The target is a blue (type 1) copper domain-containing protein from Egicoccus halophilus, possibly a single domain of it. Its site is a patch of strands and adjoining loops, met here by a helical minibinder of 66 residues.

Target sequence: MLVVLGILAAGTAGCSGTGATDAHVMMSGELRFEPTTMEIPAGGTVTWRNDGQRPHTVTAIDRERDATGAFDSGEIIGTGTFSHTFDTPGTYVYHCEFHGRSEMVGIIEVTP

Starting binder: MFNLEKFMKSKKFKKKLKRMEENPDDAFEVFLELYDEMKAQGASREDQQRFNDEFYKHYKKVKEKQ

Modelled complex:
Amino acid sequence: MLVVLGILAAGTAGCSGTGATDAHVMMSGELRFEPTTMEIPAGGTVTWRNDGQRPHTVTAIDRERDATGAFDSGEIIGTGTFSHTFDTPGTYVYHCEFHGRSEMVGIIEVTP
Amino acid sequence: MFNLEKFMKSKKFKKKLKRMEENPDDAFEVFLELYDEMKAQGASREDQQRFNDEFYKHYKKVKEKQ
């Protein structure tokens, strides 16, 4: 009569941490994305975390510094985070809209 | 095989770095140009990370000279 729980160990196992790539970027008080560049496979997720010292954004841009719309966190304050999953291979340049002039830029390389 | 030390001693690298030293507002463009060249030459992720750190340290020194 245990069939009522046909879901006992049945594949509802949660996250074992072996799923898709889950990479992390710190936004520091030095006005830098750390690491500044990284490479992930297509389908990977990047999580940006603010260290709480200054507001930041994670804003996709082209090589002329114009926003592309590929991703944009909006304002991240305190110890807030932003995550984006990259499905399409390519080079994604981004910056902080507040500090991006020449200081706070990053690159995500997404491999096929 | 890409060699970071040789790349950073090249005439092209030194010219681009000098451009950023003389005009720090060009750092974004200089970084991207050097990044693209390193990638085209097959730089490893480790070489890229070392370059990123060295470029940032140099940029900070240039800005402090300000």
């Amino acid at each position: 009569m245990l069939v009522v729980l046909g879901i006992l160990a049945a594949g509802t196992a949660g996250c074992s941490g072996t799923g898709a790539t889950d990479a992390h970027v710190m936004m520091s008080g030095e006005l830098r994305f750390e690491p500044t560049t990284m490479e992930i496979p297509a389908g990977g997720t990047v999580t940006w975390r603010n260290d709480g010292q200054r507001p930041h954004t994670v804003t996709a841009i082209d090589r002329e510094r114009d926003a592309t719309g590929a991703f944009d966190s909006g304002e991240i304050i305190g110890t807030g985070t932003f995550s984006h999953t990259f499905d399409t291979p390519g080079t994604y340049v981004y910056h902080c809209e507040f500090h991006g002039r020449s200081e706070m830029v990053g690159i995500i390389e997404v491999t096929p | 095989m890409f060699n970071l030390e040789k790349f950073m001693k090249s005439k092209k690298f030194k010219k681009k770095l000098k451009r950023m030293e003389e005009n720090p507002d060009d750092a974004f463009e200089v970084f991207l140009e050097l990044y693209d060249e390193m990638k085209a030459q097959g730089a490893s992720r480790e070489d890229q990370q070392r370059f990123n750190d060295e470029f940032y340290k140099h940029y900070k020194k240039v800005k402090e000279k300000q």

The site includes the target's hydrophobic I61, V93, V105 and I107, polar T36 and T37, and charged R32, E39, R63 and E109. The binder faces it with helices 3 and 4. All structures here are predicted, and every binding outcome is computed from their interfaces rather than measured. Each mutant is built on and compared with the current lead, initially the starting binder.

## Mutant 1: Q49N and Y56F

In binder helix 4, Q49 has no steady partner, while Y56 rests on target R32 and hydrogen-bonds to the E30 backbone. The double mutant's predicted affinity is higher, and it becomes the current lead. N49 hydrogen-bonds to target T37's backbone and side chain, while F56 trades its hydrogen bond for added packing on target E103 and V105. Either mutation could explain the gain.

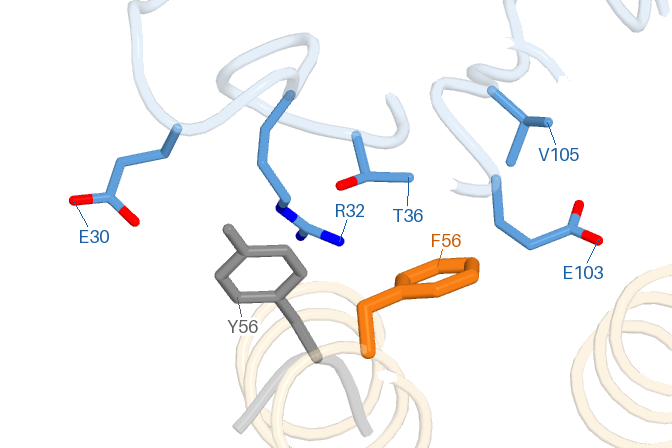
Y56F, with the old side chain gray, the new one orange, and target E30, R32, T36, E103 and V105 blue. These views use one predicted model apiece and draw its polar contacts as dashes; the description keeps to bonds found in a majority of the models.

## Mutant 2: E22D

Binder E22, in helix 2, makes no lasting target contact. Placed in the current lead, E22D leaves predicted binding about where it was and is not kept. Aspartate also finds no partner, which probably explains the indifference.

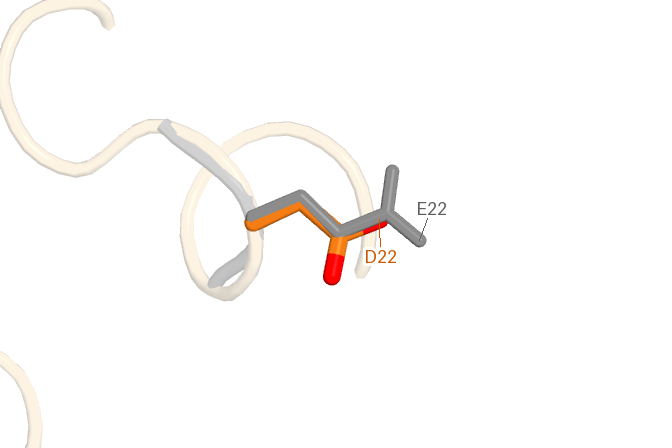
E22D, with the old binder laid onto the new pose and no target residue near enough to draw.

## Mutant 3: Y35V

Binder Y35, in helix 3, lies against target T37 and I107 and hydrogen-bonds to E109. The modelled grip of Y35V loosens greatly. No reliable bound arrangement emerges, but valine plausibly lacks the reach for this packing and cannot supply the hydrogen bond.

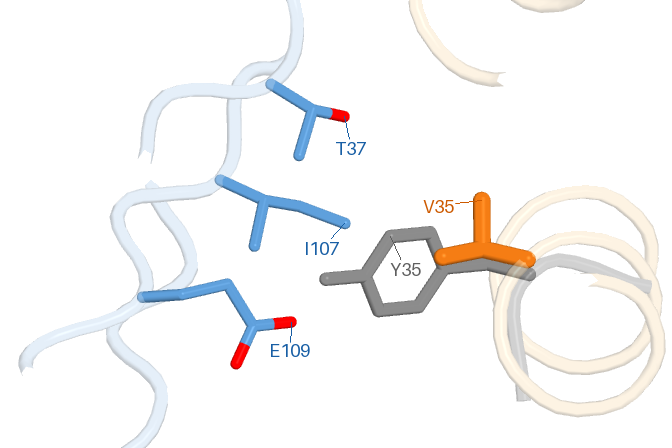
Y35V with target T37, I107 and E109.

## Mutant 4: F31W

Binder F31, in helix 3, touches target V105 and I107. As for F31W, the binder is predicted to bind better, making this the current lead. Tryptophan keeps both contacts and adds target T36 and G106, so its larger ring probably covers the strands more fully. Binder R45 also gains a salt bridge to target E39, and binder N49 a bond to target T36's backbone.

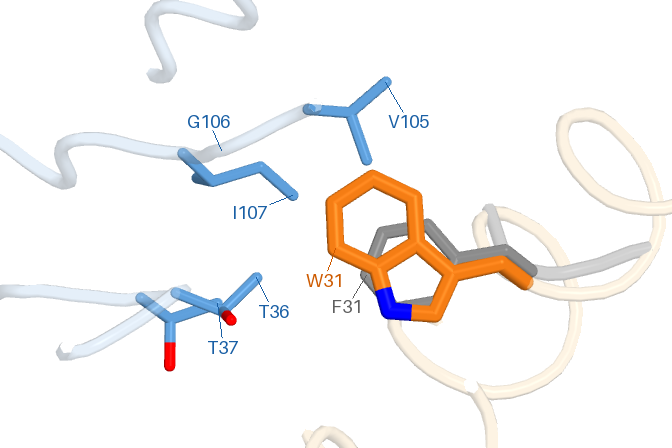
F31W with target T36, T37, V105, G106 and I107.

## Mutant 5: K39N and F56H

Binder K39, in helix 3, hydrogen-bonds to target T91 and pairs with E109, while binder F56 contacts target R32, E103 and V105. Computed affinity is far lower than the current lead's. N39 only grazes E109, H56 retains just R32, and binder N49 loses its bonds to the target backbone. Lost charge pairing and reduced packing may both contribute.

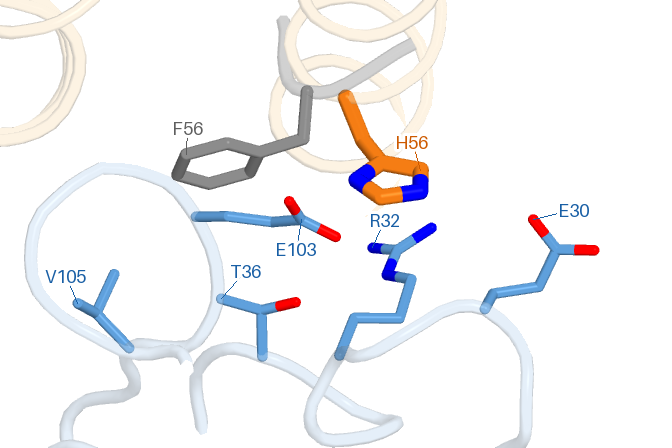
F56H with target E30, R32, T36, E103 and V105.

## Mutant 6: A27Q

Binder A27, in helix 3, sits against target E103. Introducing A27Q shifts predicted binding unfavorably. Glutamine gives up that contact for a hydrogen bond to target S102's backbone, which may not repay the cost of ordering and desolvating a longer polar side chain.

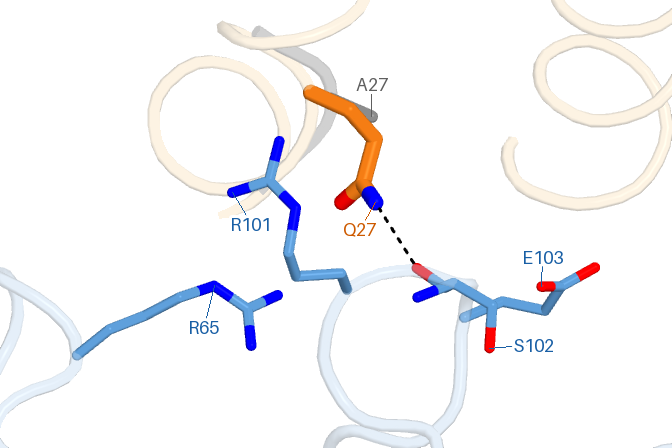
A27Q with target R65, R101, S102 and E103.

## Mutant 7: Y35F

Binder Y35 contacts target T37, I107 and E109, hydrogen-bonding to the last. With Y35F, the predicted grip loosens. The ring still meets I107 and E109, but the hydrogen bond and T37 contact disappear. Alongside the larger loss with valine, this suggests that both ring and hydroxyl contribute.

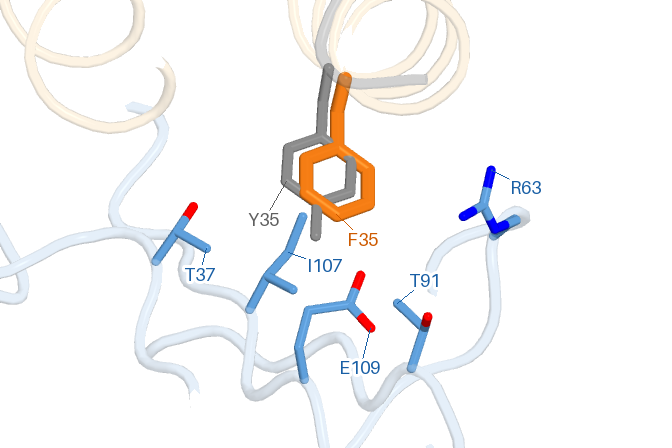
Y35F with target T37, R63, T91, I107 and E109.

## Mutant 8: Q48H

Binder Q48, in helix 4, only brushes target T37. With Q48H, the binder is expected to bind about as well as before, and the current lead stands. Histidine is equally peripheral. Binder R45 loses its salt bridge to target E39 without evident cost.

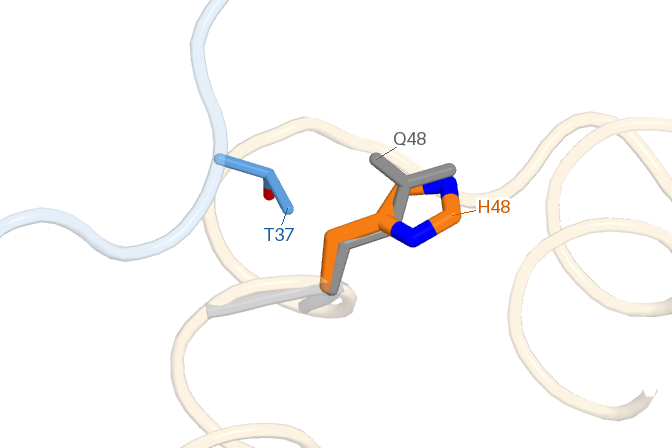
Q48H with target T37.

## Mutant 9: K39E

Binder K39 offers a hydrogen bond to target T91 and a positive charge to E109. Predicted affinity for K39E is far lower. Both interactions vanish, and the new carboxylate sits near E109, probably turning attraction into repulsion.

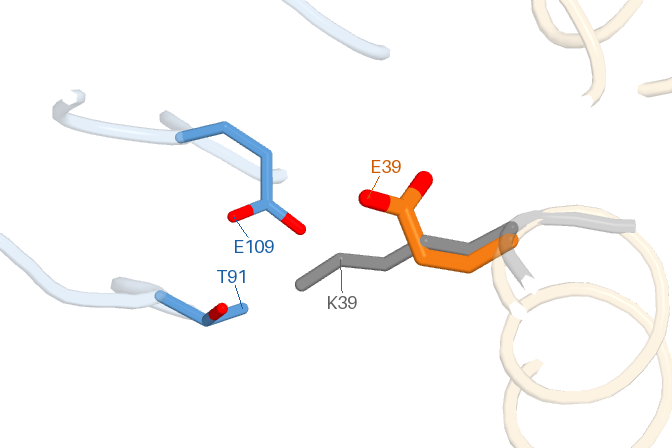
K39E with target T91 and E109.

## Mutant 10: D36F

Binder D36, in helix 3, forms a salt bridge with target R63. Placed in the current lead, D36F shifts computed binding sharply for the worse. Phenylalanine lies against target R63 and T91, but this packing apparently cannot replace the charge pair. Helix 4 also loses contacts with target T36 and E39.

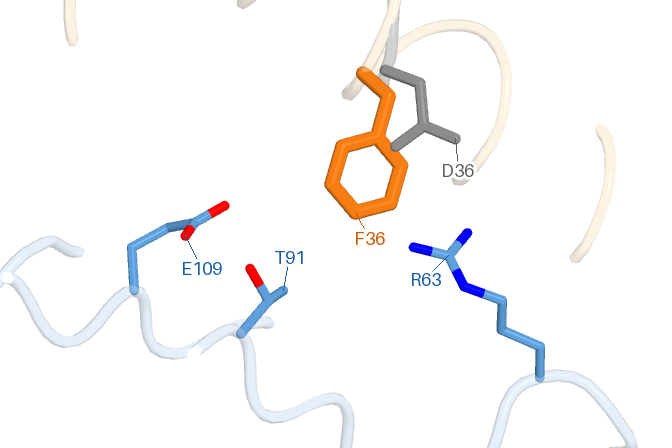
D36F with target R63, T91 and E109.

## Mutant 11: F56N

Binder F56 spans target R32, E103 and V105. The modelled grip of F56N weakens greatly. Asparagine keeps only R32, as histidine did. With no accompanying mutation this time, the loss suggests that the position needs a large, mostly nonpolar ring.

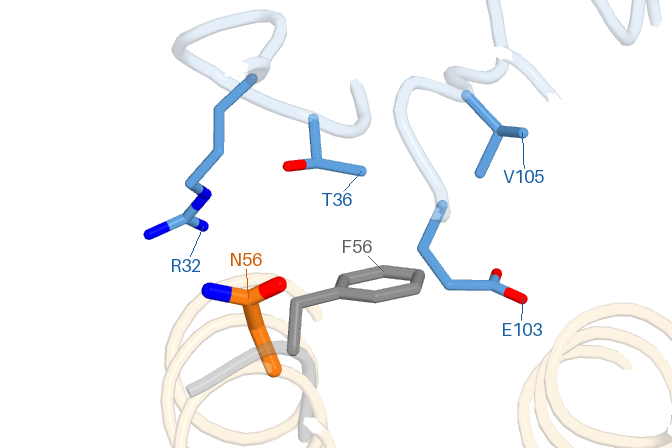
F56N with target R32, T36, E103 and V105.

## Mutant 12: D36R and K63E

Binder D36 pairs with target R63, while binder K63, in helix 4, scarcely reaches target R101. With both charges reversed, the binder ends up binding far worse in prediction. It has no dependable placement on the target. Repulsion between binder R36 and target R63 is plausible, though K63E may share the blame.

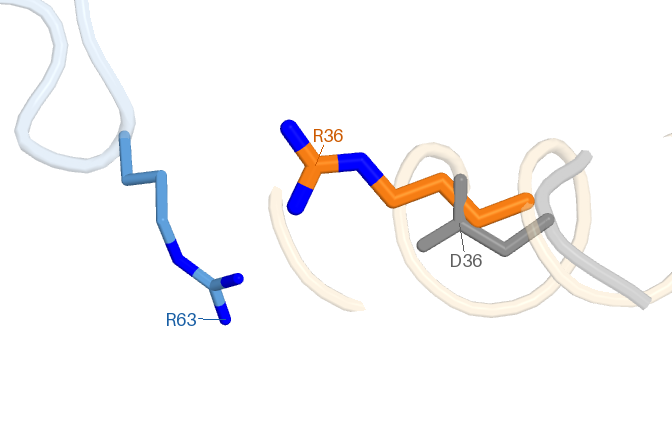
D36R with target R63.

## Mutant 13: N52D

Binder N52, in helix 4, touches target T36 and hydrogen-bonds to T37. The predicted affinity of N52D is lower. Aspartate keeps both interactions, so its own contacts do not explain the drop. Burying a charge could matter, as could binder N49 losing its bond to target T36's backbone.

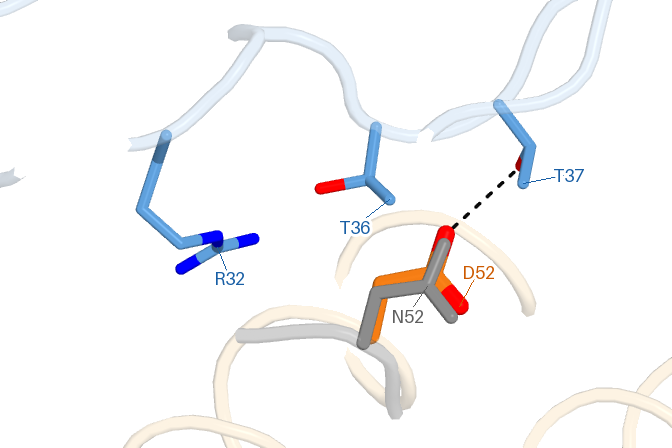
N52D with target R32, T36 and T37.

## Mutant 14: F28E

Binder F28, in helix 3, nestles among target I61, R63, R65, V93 and V105. Introducing F28E causes a large unfavorable shift in predicted binding. Glutamate forms a salt bridge with target R65 and hydrogen bonds with H95 and the S102 backbone, but leaves I61, R63 and V93. The polar gains apparently cannot offset lost hydrophobic burial.

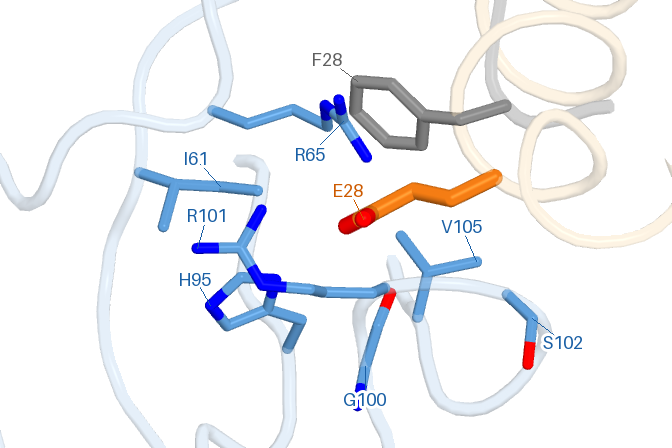
F28E with target I61, R65, H95, G100, R101, S102 and V105.

## Mutant 15: R45N and N49R

Binder R45, in helix 4, lies along target T37, M38 and E39, pairing with the glutamate. Binder N49 hydrogen-bonds to the backbone of target T36 and T37. This mutant's computed grip loosens. N45 merely skims target E39, and R49 hardly reaches target P35. The lost backbone bonds are a plausible cause, but neither mutation is tested alone.

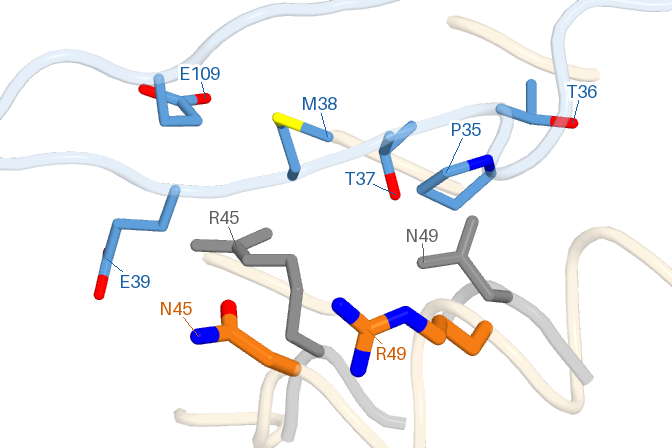
R45N and N49R with target P35, T36, T37, M38, E39 and E109.

## Mutant 16: F28S and K39M

Binder F28 covers the patch around target I61, V93 and V105, and binder K39 engages target T91 and E109. As for F28S with K39M, the binder is predicted to bind far worse. No trustworthy bound structure results. Losing a buried ring and a positive charge probably both hurt, although their shares are unknown.

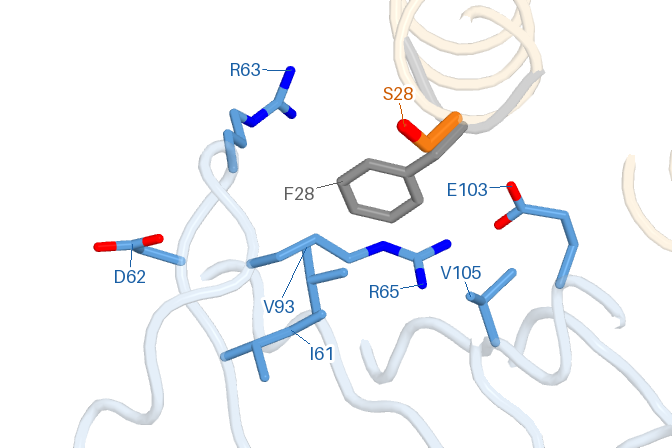
F28S, laid onto the earlier design's pose, with target I61, D62, R63, R65, V93, E103 and V105.

## Mutant 17: R45I

Binder R45 contacts target T37, M38 and E39, with a salt bridge to the last. Predicted affinity for R45I is higher, and it becomes the current lead. Isoleucine simply rests against E39, while binder L32 gains packing on target V93 and binder K39 on target E109. Helix 3 may settle better, and the salt bridge appears dispensable, as Q48H hinted.

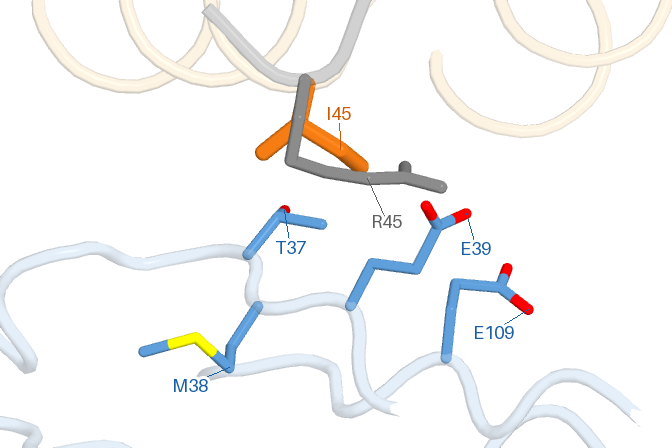
R45I with target T37, M38, E39 and E109.

## The final design

The best design carries F31W, R45I, Q49N and Y56F. It has a confidently modelled interface and is predicted to bind far better than the starting binder.

Final binder: MFNLEKFMKSKKFKKKLKRMEENPDDAFEVWLELYDEMKAQGASIEDQNRFNDEFFKHYKKVKEKQ

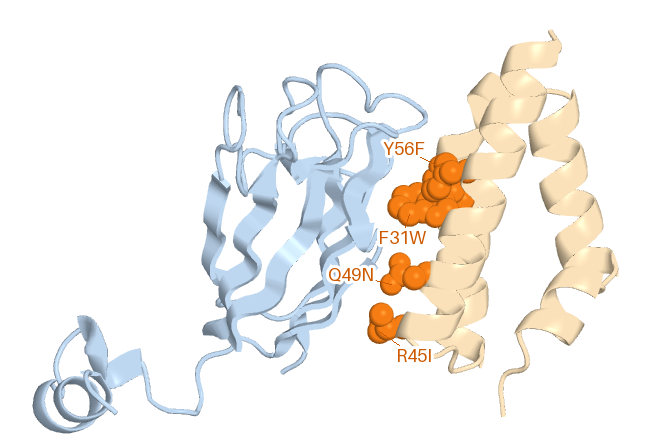
The final complex, with the target pale blue, the binder pale orange, and side chains that differ from the start as orange spheres.

## What this target wants

The predictions favor aromatic coverage of the target's hydrophobic strands: binder F28 over I61, V93 and V105, binder W31 over V105 to I107, and binder F56 against R32 and V105. Binder position 35 does best as tyrosine, with its ring on target I107 and its hydroxyl available to E109.

They also favor complementary charges, with binder D36 facing target R63 and binder K39 facing target E109. Neutral asparagines at binder positions 49 and 52 suit target T36 and T37, although N49's contribution is never isolated. At binder position 45, isoleucine is preferred to arginine despite the nearby acid.

The models argue against small or polar replacements for the four aromatics, removing or reversing the charges at binder positions 36 and 39, glutamine at 27, and aspartate at 52. The mutations tried at 22 and 48 make little predicted difference.